The target is a thioredoxin family protein from the Bacteroidota/Chlorobiota group, and the sequence used may be just one domain of it.

Target sequence: MKNVAILGSGCSKCKVLEQRLQDLKAAHALDISVVKVTDLEQIISHGVMMTPGLVIDGQLKSVGTVPKDSQLLEWLKE

The site is a mostly helical surface on which hydrophobic side chains lie among polar and charged ones. The binder is a nanobody, numbered sequentially along its chain. All structures and outcomes here reflect computer predictions, with nothing measured at the bench.

Starting binder: EVQLVESGGGLVQPGGSLRLSCTASGMISGIYSEGWYRQAPGNQRELAATIYSDGSTYYADSVKGRFTISRDKNTVYLQMNSLKPEDTAVYYCHLALLLRGGRIRHYWGQGTQVTVSS

Backbone model:
């Protein structure tokens, strides 16, 4: 099981990223856990300067963007 | 009612090529992804390739560079080149629809056997 964290609170890109991850999880039956991290101090501690931050198994994969489904799947299948 | 019909499997020598086809029938709306899974004897079914509604593609590392997924109208193709014995499996067409309310509905083909042997 991979642990996925979305760093950010309430932004439009944050909501899109969350939905995209849930869609991928459902479409491919992925064994992943998706949580949102909304606490500002925790977001900053990951080095995220612009939301959303995407962290997979403790590694920061992207900031400030909503990656394409294919890119997300590649990271989730590593 | 959606039905998926695969074709194009068979027996081929190593280094050969096959082209799988998957034709969808019925009313189809809300396609999220179309793809091919495969299952070798004794293994779990694994994703080999998928194509998303925006046209972007994913390939498993084991097939990257050798397989190409594409679609044309209601048919999805998997071009398999440079086939290896390790590619021997039953290949299943998969369709994921995004329904209202955010649910994913899955459709599967019956599977087509691909055997790569000298």
């Amino acid at each position: 099981m991979k642990n996925v964290a979305i760093l950010g609170s309430g932004c439009s890109k944050c909501k899109v990223l969350e939905q995209r991850l849930q869609d991928l999880k459902a479409a491919h039956a992925l064994d992943i856990s998706v949580v949102k991290v909304t606490d500002l101090e925790q977001i900053i501690s990951h080095g995220v300067m612009m939301t959303p931050g995407l962290v997979i198994d403790g590694q920061l994969k992207s900031v400030g963007t909503v990656p394409k489904d294919s890119q997300l799947l590649e990271w989730l299948k590593e | 009612e959606v039905q998926l019909v695969e074709s194009g499997g068979g027996l081929v020598q190593p280094g050969g090529s096959l082209r799988l086809s998957c034709t969808a029938s019925g009313m189809i709306s809300g396609i999220y992804s179309e793809g091919w899974y495969r299952q070798a004897p004794g293994n779990q079914r694994e994703l080999a390739a998928t194509i998303y509604s925006d046209g972007s593609t994913y390939y498993a590392d084991s097939v990257k560079g050798r397989f190409t997924i594409s679609r044309d109208k209601n048919t999805v193709y998997l071009q398999m080149n440079s086939l290896k014995p390790e590619d021997t499996a039953v290949y299943y067409c998969h369709l994921a629809l995004l329904l209202r309310g955010g649910r994913i509905r899955h459709y599967w083909g019956q599977g087509t056997q691909v055997t790569v042997s000298s």

The first variant changes the binder's Y to H at position 32 in CDR1 and H to M at position 106 in CDR3. Y32 rests against target D23 and A27, while H106 touches A27 and hydrogen-bonds to the backbone of A26. The pair is predicted to be damaging, and the starting design remains the running best. No reliable binding arrangement emerges, perhaps because the ring at 32 shrinks or because methionine cannot supply that hydrogen bond.

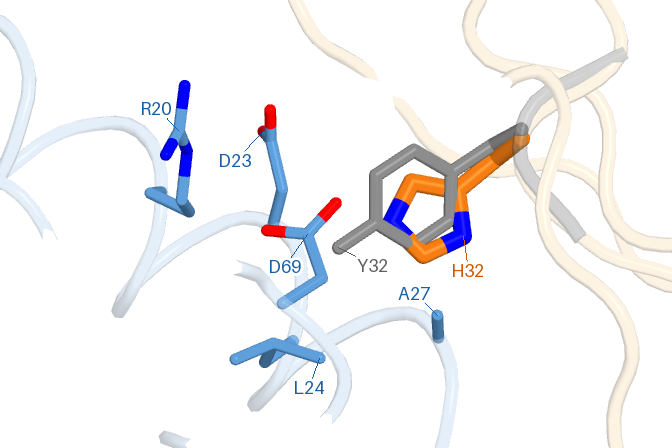
Y to H at position 32, overlaid on the earlier pose near target D23 and A27, with the old side chain gray, the new one orange and target residues blue. The close-ups each come from a single predicted structure, whose polar contacts are dashed; the text follows the consensus of the predictions, so the two can differ.

Next come Y to V at position 32 and Y to P at position 58 in CDR2, where the tyrosine lies against target L73, E74 and K77. The prediction is that these are damaging. The binder has no dependable placement: both positions lose contact area, and proline may also distort the backbone.

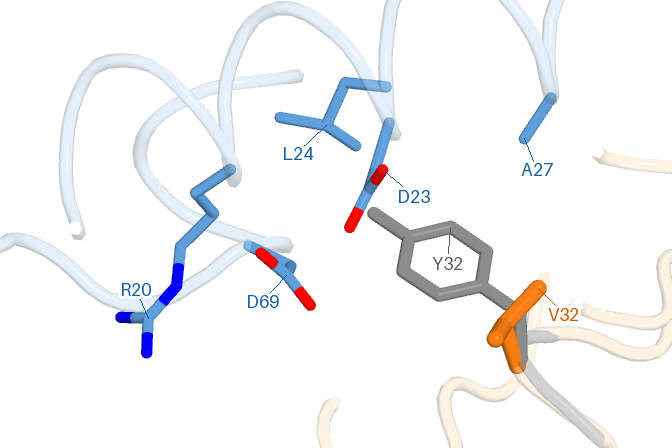
Y to V at position 32, overlaid on the earlier pose near target D23 and A27.

S to G at position 56 removes a CDR2 side chain that only grazes target S70. This mutation is predicted to be highly advantageous and enters the running best. G56 still hardly meets the target, but binder Y32 now packs against and hydrogen-bonds to target D69, although binder D54 also nears that like charge. Glycine may let the CDR2 turn relax so that the neighboring loop seats better.

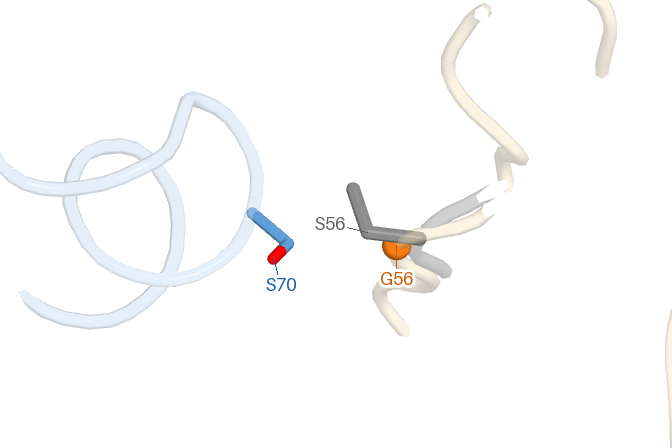
S to G at position 56, beside target S70.

I to V at position 104 shortens a CDR3 side chain lying against target A26 and A27. It is predicted to be tolerated, with no real change, and is not kept. Valine reaches only A26, while binder A96 picks up A27 and binder L98 picks up D23, which may offset the loss.

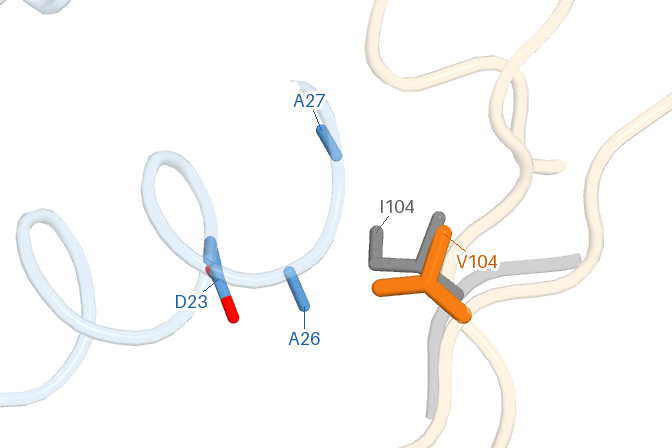
I to V at position 104, with target D23, A26 and A27.

Y to H at position 58 replaces the ring covering target L73, E74 and K77. The predicted effect is severely damaging, and the mutation is dropped. The complex becomes uncertain, suggesting that a polar imidazole is a poor cover for leucine and the hydrocarbon stem of lysine.

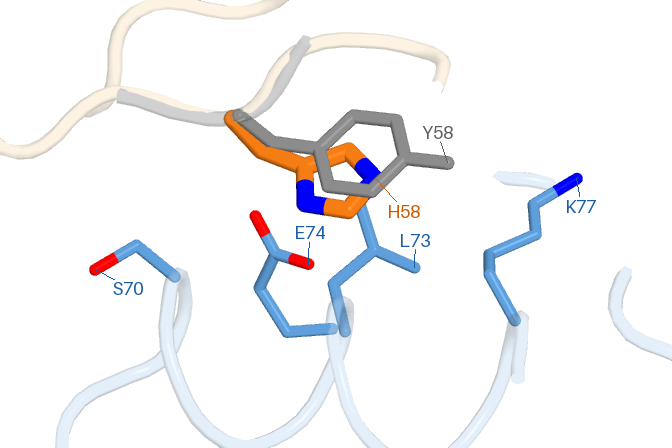
Y to H at position 58, overlaid on the earlier pose near target L73, E74 and K77.

The next variant combines T to V at position 50, T to E at position 57 and H to N at position 106. T50 sits against target H28, T57 brushes S70, and H106 touches A27 while bonding to the A26 backbone. Together they are predicted to be advantageous, and all three join the running best. V50 stays against H28, E57 remains peripheral, N106 keeps the hydrogen bond without the A27 contact, and binder I104 gains D23. Swapping a hydroxyl for a methyl at 50 may improve packing, but no single mutation can be credited.

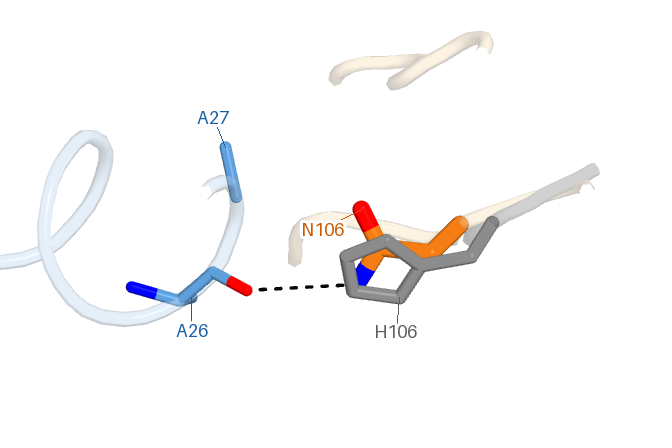
H to N at position 106, beside target A26 and A27.

S to W at position 33 comes with N to S at position 106. S33 is only lightly in touch with target A27 and H28, and N106 bonds to the A26 backbone. This combination is predicted to be very damaging and is discarded. With no trustworthy pose, plausible causes are crowding by tryptophan and a serine too short to reach the backbone.

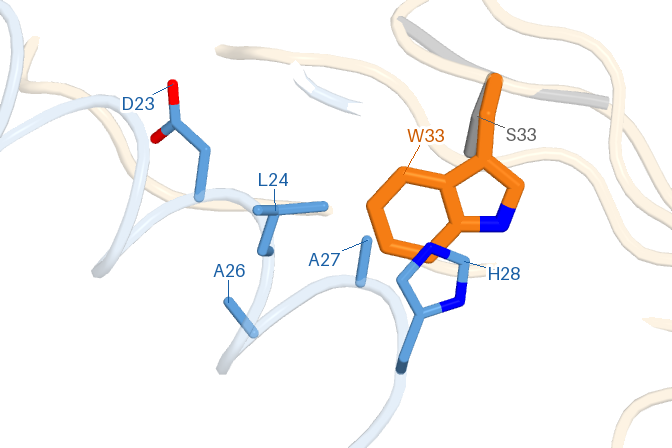
S to W at position 33, overlaid on the earlier pose near target A27 and H28.

Another variant makes Y to K at position 32, Y to D at position 52 and H to V at position 94. Y32 contacts target D23, A27 and D69; Y52 lies on L24, D69 and S70 and hydrogen-bonds to H28; H94 skims A27. The set is predicted to be strongly damaging and is not adopted. The binder finds no convincing position, possibly because two packing rings give way to charges, with D52 close to the acidic D69.

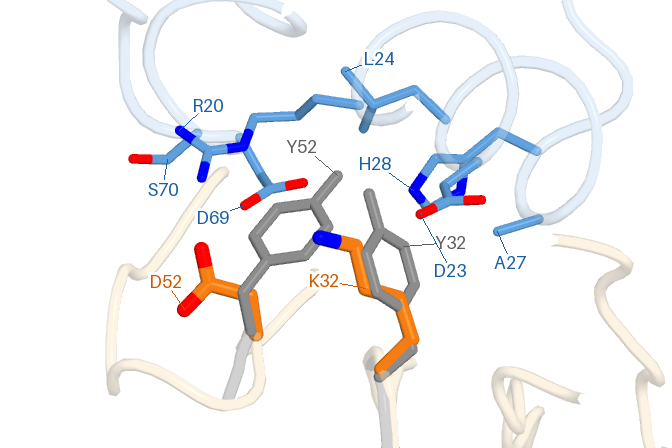
Y to K at position 32 and Y to D at position 52, overlaid on the earlier pose near target D23, L24, H28 and D69.

V to T at position 50 and N to H at position 106 restore starting residues, alongside Y to S at position 52. The outgoing residues contact target H28, the A26 backbone and the patch around L24, respectively. The result is predicted to be heavily damaging, so the running best stands. The binder adopts a different pose: T50 bonds to the backbone of target M49, H106 meets E41, I44 and S45, and S52 has no consistent partner. Since T50 and H106 were compatible with the original site, losing the ring at 52 is the likeliest cause.

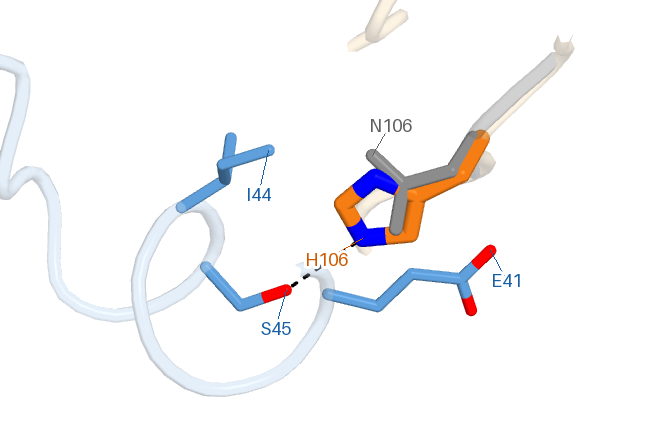
N to H at position 106, with the old binder overlaid on the new pose near target E41, I44 and S45.

Y to F at position 52 is paired with Y to V at position 58. Y52 covers target L24, D69 and S70 and bonds to H28, while Y58 covers L73, E74 and K77. These mutations are predicted to be advantageous and are carried forward. F52 gives up the hydrogen bond but adds L73 to its packing, and V58 lies against S70, L73 and K77. Elsewhere, binder S33 now bonds to H28, Y32 reaches L24, L47 reaches L73, and D54 no longer crowds D69. The two nonpolar side chains seem to permit a closer fit around the target's leucines.

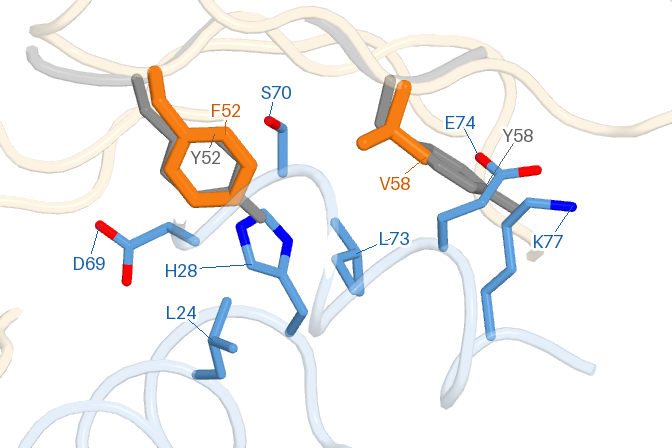
Y to F at position 52 and Y to V at position 58, with target L24, H28, S70, L73 and K77.

Y to F at position 32 and D to S at position 54 follow. Y32 now spans target D23, L24, A27 and D69 and bonds to D69, whereas D54 just brushes K68. The prediction marks the pair as severely damaging, and neither is retained. No credible pose remains. Phenylalanine lacks the hydroxyl that can bond to D69, though the change at 54 may also contribute.

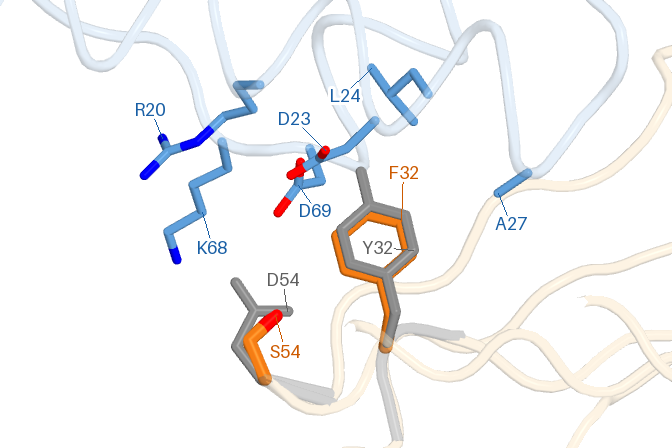
Y to F at position 32 and D to S at position 54, overlaid on the earlier pose near target K68 and D69.

The same two positions, with the same outgoing contacts, next receive Y to K at position 32 and D to E at position 54. This variant is predicted to be very damaging and is set aside. K32 forms a salt bridge with target D69, but E54 brings its negative charge near that same residue. The salt bridge apparently cannot offset the lost ring packing and added repulsion.

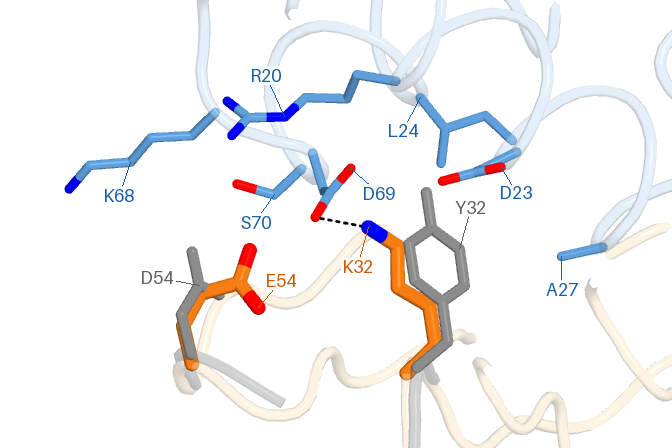
Y to K at position 32 and D to E at position 54, with target D23, L24, K68 and D69.

V to R at position 50, V to T at position 58 and L to Y at position 98 arrive together. V50 contacts target H28 and L73, V58 contacts S70, L73 and K77, and L98 grazes D23. A strongly damaging effect is predicted, leaving the running best unchanged. The binding geometry is unresolved; a long, charged arginine and a polar threonine may both sit poorly against L73.

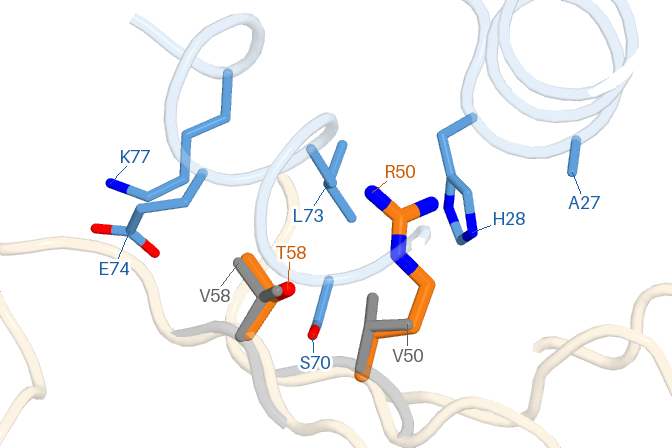
V to R at position 50 and V to T at position 58, overlaid on the earlier pose near target H28, L73 and K77.

F to N at position 52 accompanies Y to Q at position 59. F52 covers target L24, D69, S70 and L73, and Y59 bonds to K77 through its own backbone. The pair is predicted to be highly damaging and is rejected. No firm pose is found. Glutamine could keep a backbone bond, so suspicion falls mainly on the missing ring at 52.

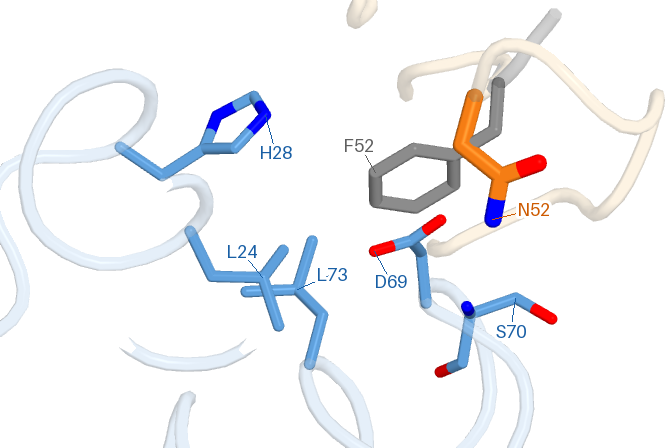
F to N at position 52, overlaid on the earlier pose near target L24, D69, S70 and L73.

Y to N at position 32 and L to N at position 98 replace the ring spanning target D23, L24, A27 and D69 and the leucine that skims D23. They are predicted to be damaging and are not kept. N32 only grazes D23 and A27, and N98 remains marginal. Binder G102 gains a backbone bond to target Q19, while binder A96 loses A27. Asparagine appears too short to stand in for Y32.

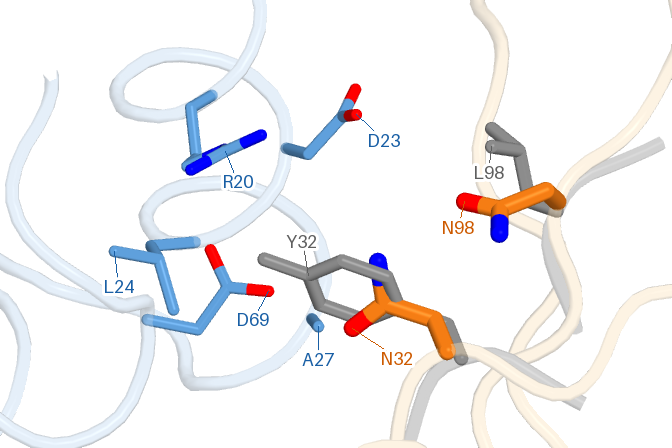
Y to N at position 32 and L to N at position 98, with target D23, L24, A27 and D69.

F to S at position 52 removes the ring over target L24 and L73, while E to T at position 57 alters a residue at the fringe of S70. The predicted outcome is severely damaging, and both are dropped. The binder cannot be placed reliably. Threonine occupied 57 in earlier well-seated designs, which points to position 52.

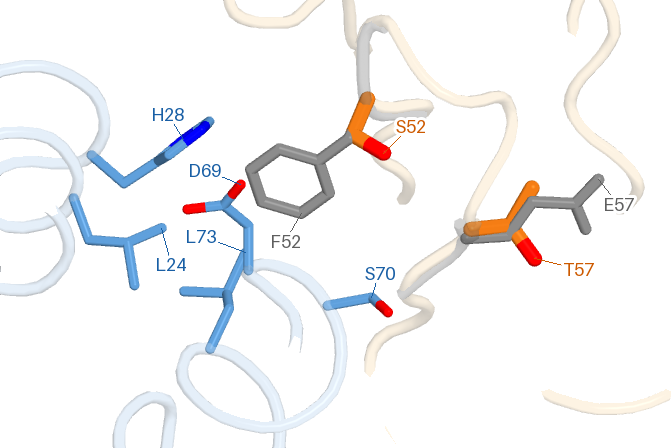
F to S at position 52, overlaid on the earlier pose near target L24, D69, S70 and L73.

L to H at position 98 changes a residue in only glancing contact with target D23. It is predicted to be tolerated, making essentially no difference, and the running best keeps leucine. H98 packs against and hydrogen-bonds to D23, but binder A96 loses A27, so gain and loss may cancel.

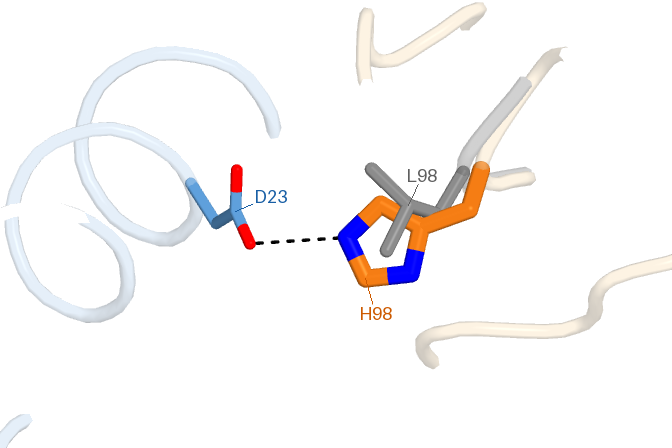
L to H at position 98, beside target D23.

S to L at position 33 replaces a hydroxyl that bonds to target H28. This is predicted to be very damaging, and serine stays. L33 packs against A27, and the contacts around H28 rearrange: binder V50 loses it, Y37 shifts its hydrogen bond to the H28 backbone, and N106 now touches and bonds to H28. Leucine's bulk probably disrupts the pocket holding this histidine.

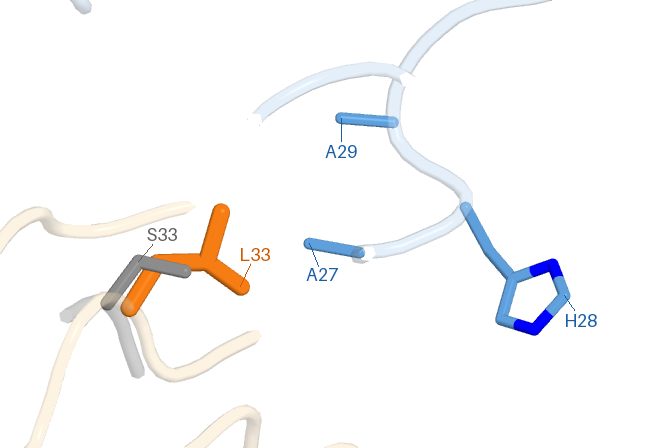
S to L at position 33, with target A27, H28 and A29.

The overall best carries V50, F52, G56, E57, V58 and N106. It is predicted to be highly advantageous relative to the start, with a confidently modelled interface.

Final binder: EVQLVESGGGLVQPGGSLRLSCTASGMISGIYSEGWYRQAPGNQRELAAVIFSDGGEVYADSVKGRFTISRDKNTVYLQMNSLKPEDTAVYYCHLALLLRGGRIRNYWGQGTQVTVSS

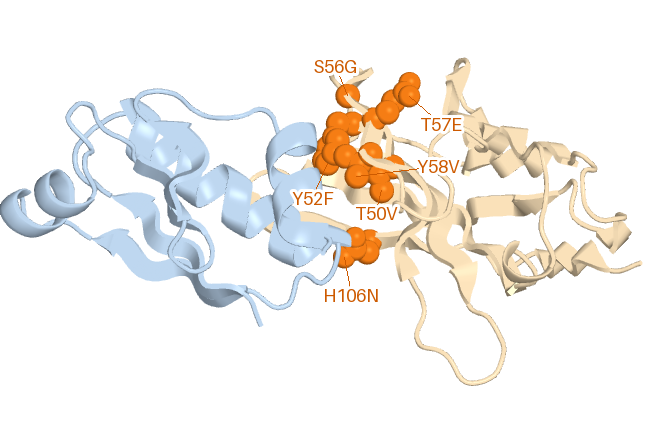
The final complex, with the target pale blue, the binder pale orange and side chains that differ from the start as orange spheres.

Against this target, the predictions favor nonpolar cover for L24 and L73: an aromatic ring at binder position 52, supported by valines at 50 and 58 and by framework L47. They favor tyrosine at 32, which both packs and bonds to target D69, although every replacement was tested alongside other mutations. Target H28 is best served by a small hydroxyl side chain at 33 working with Y37, and the A26 backbone by a hydrogen-bond donor such as N106. Glycine at 56 gives the clearest single gain despite hardly touching the target, while 98 and 104 allow some variation. The predictions disfavor bulk at 33, small polar residues at 52, loss of the tyrosine at 32, and polar or charged side chains against L73.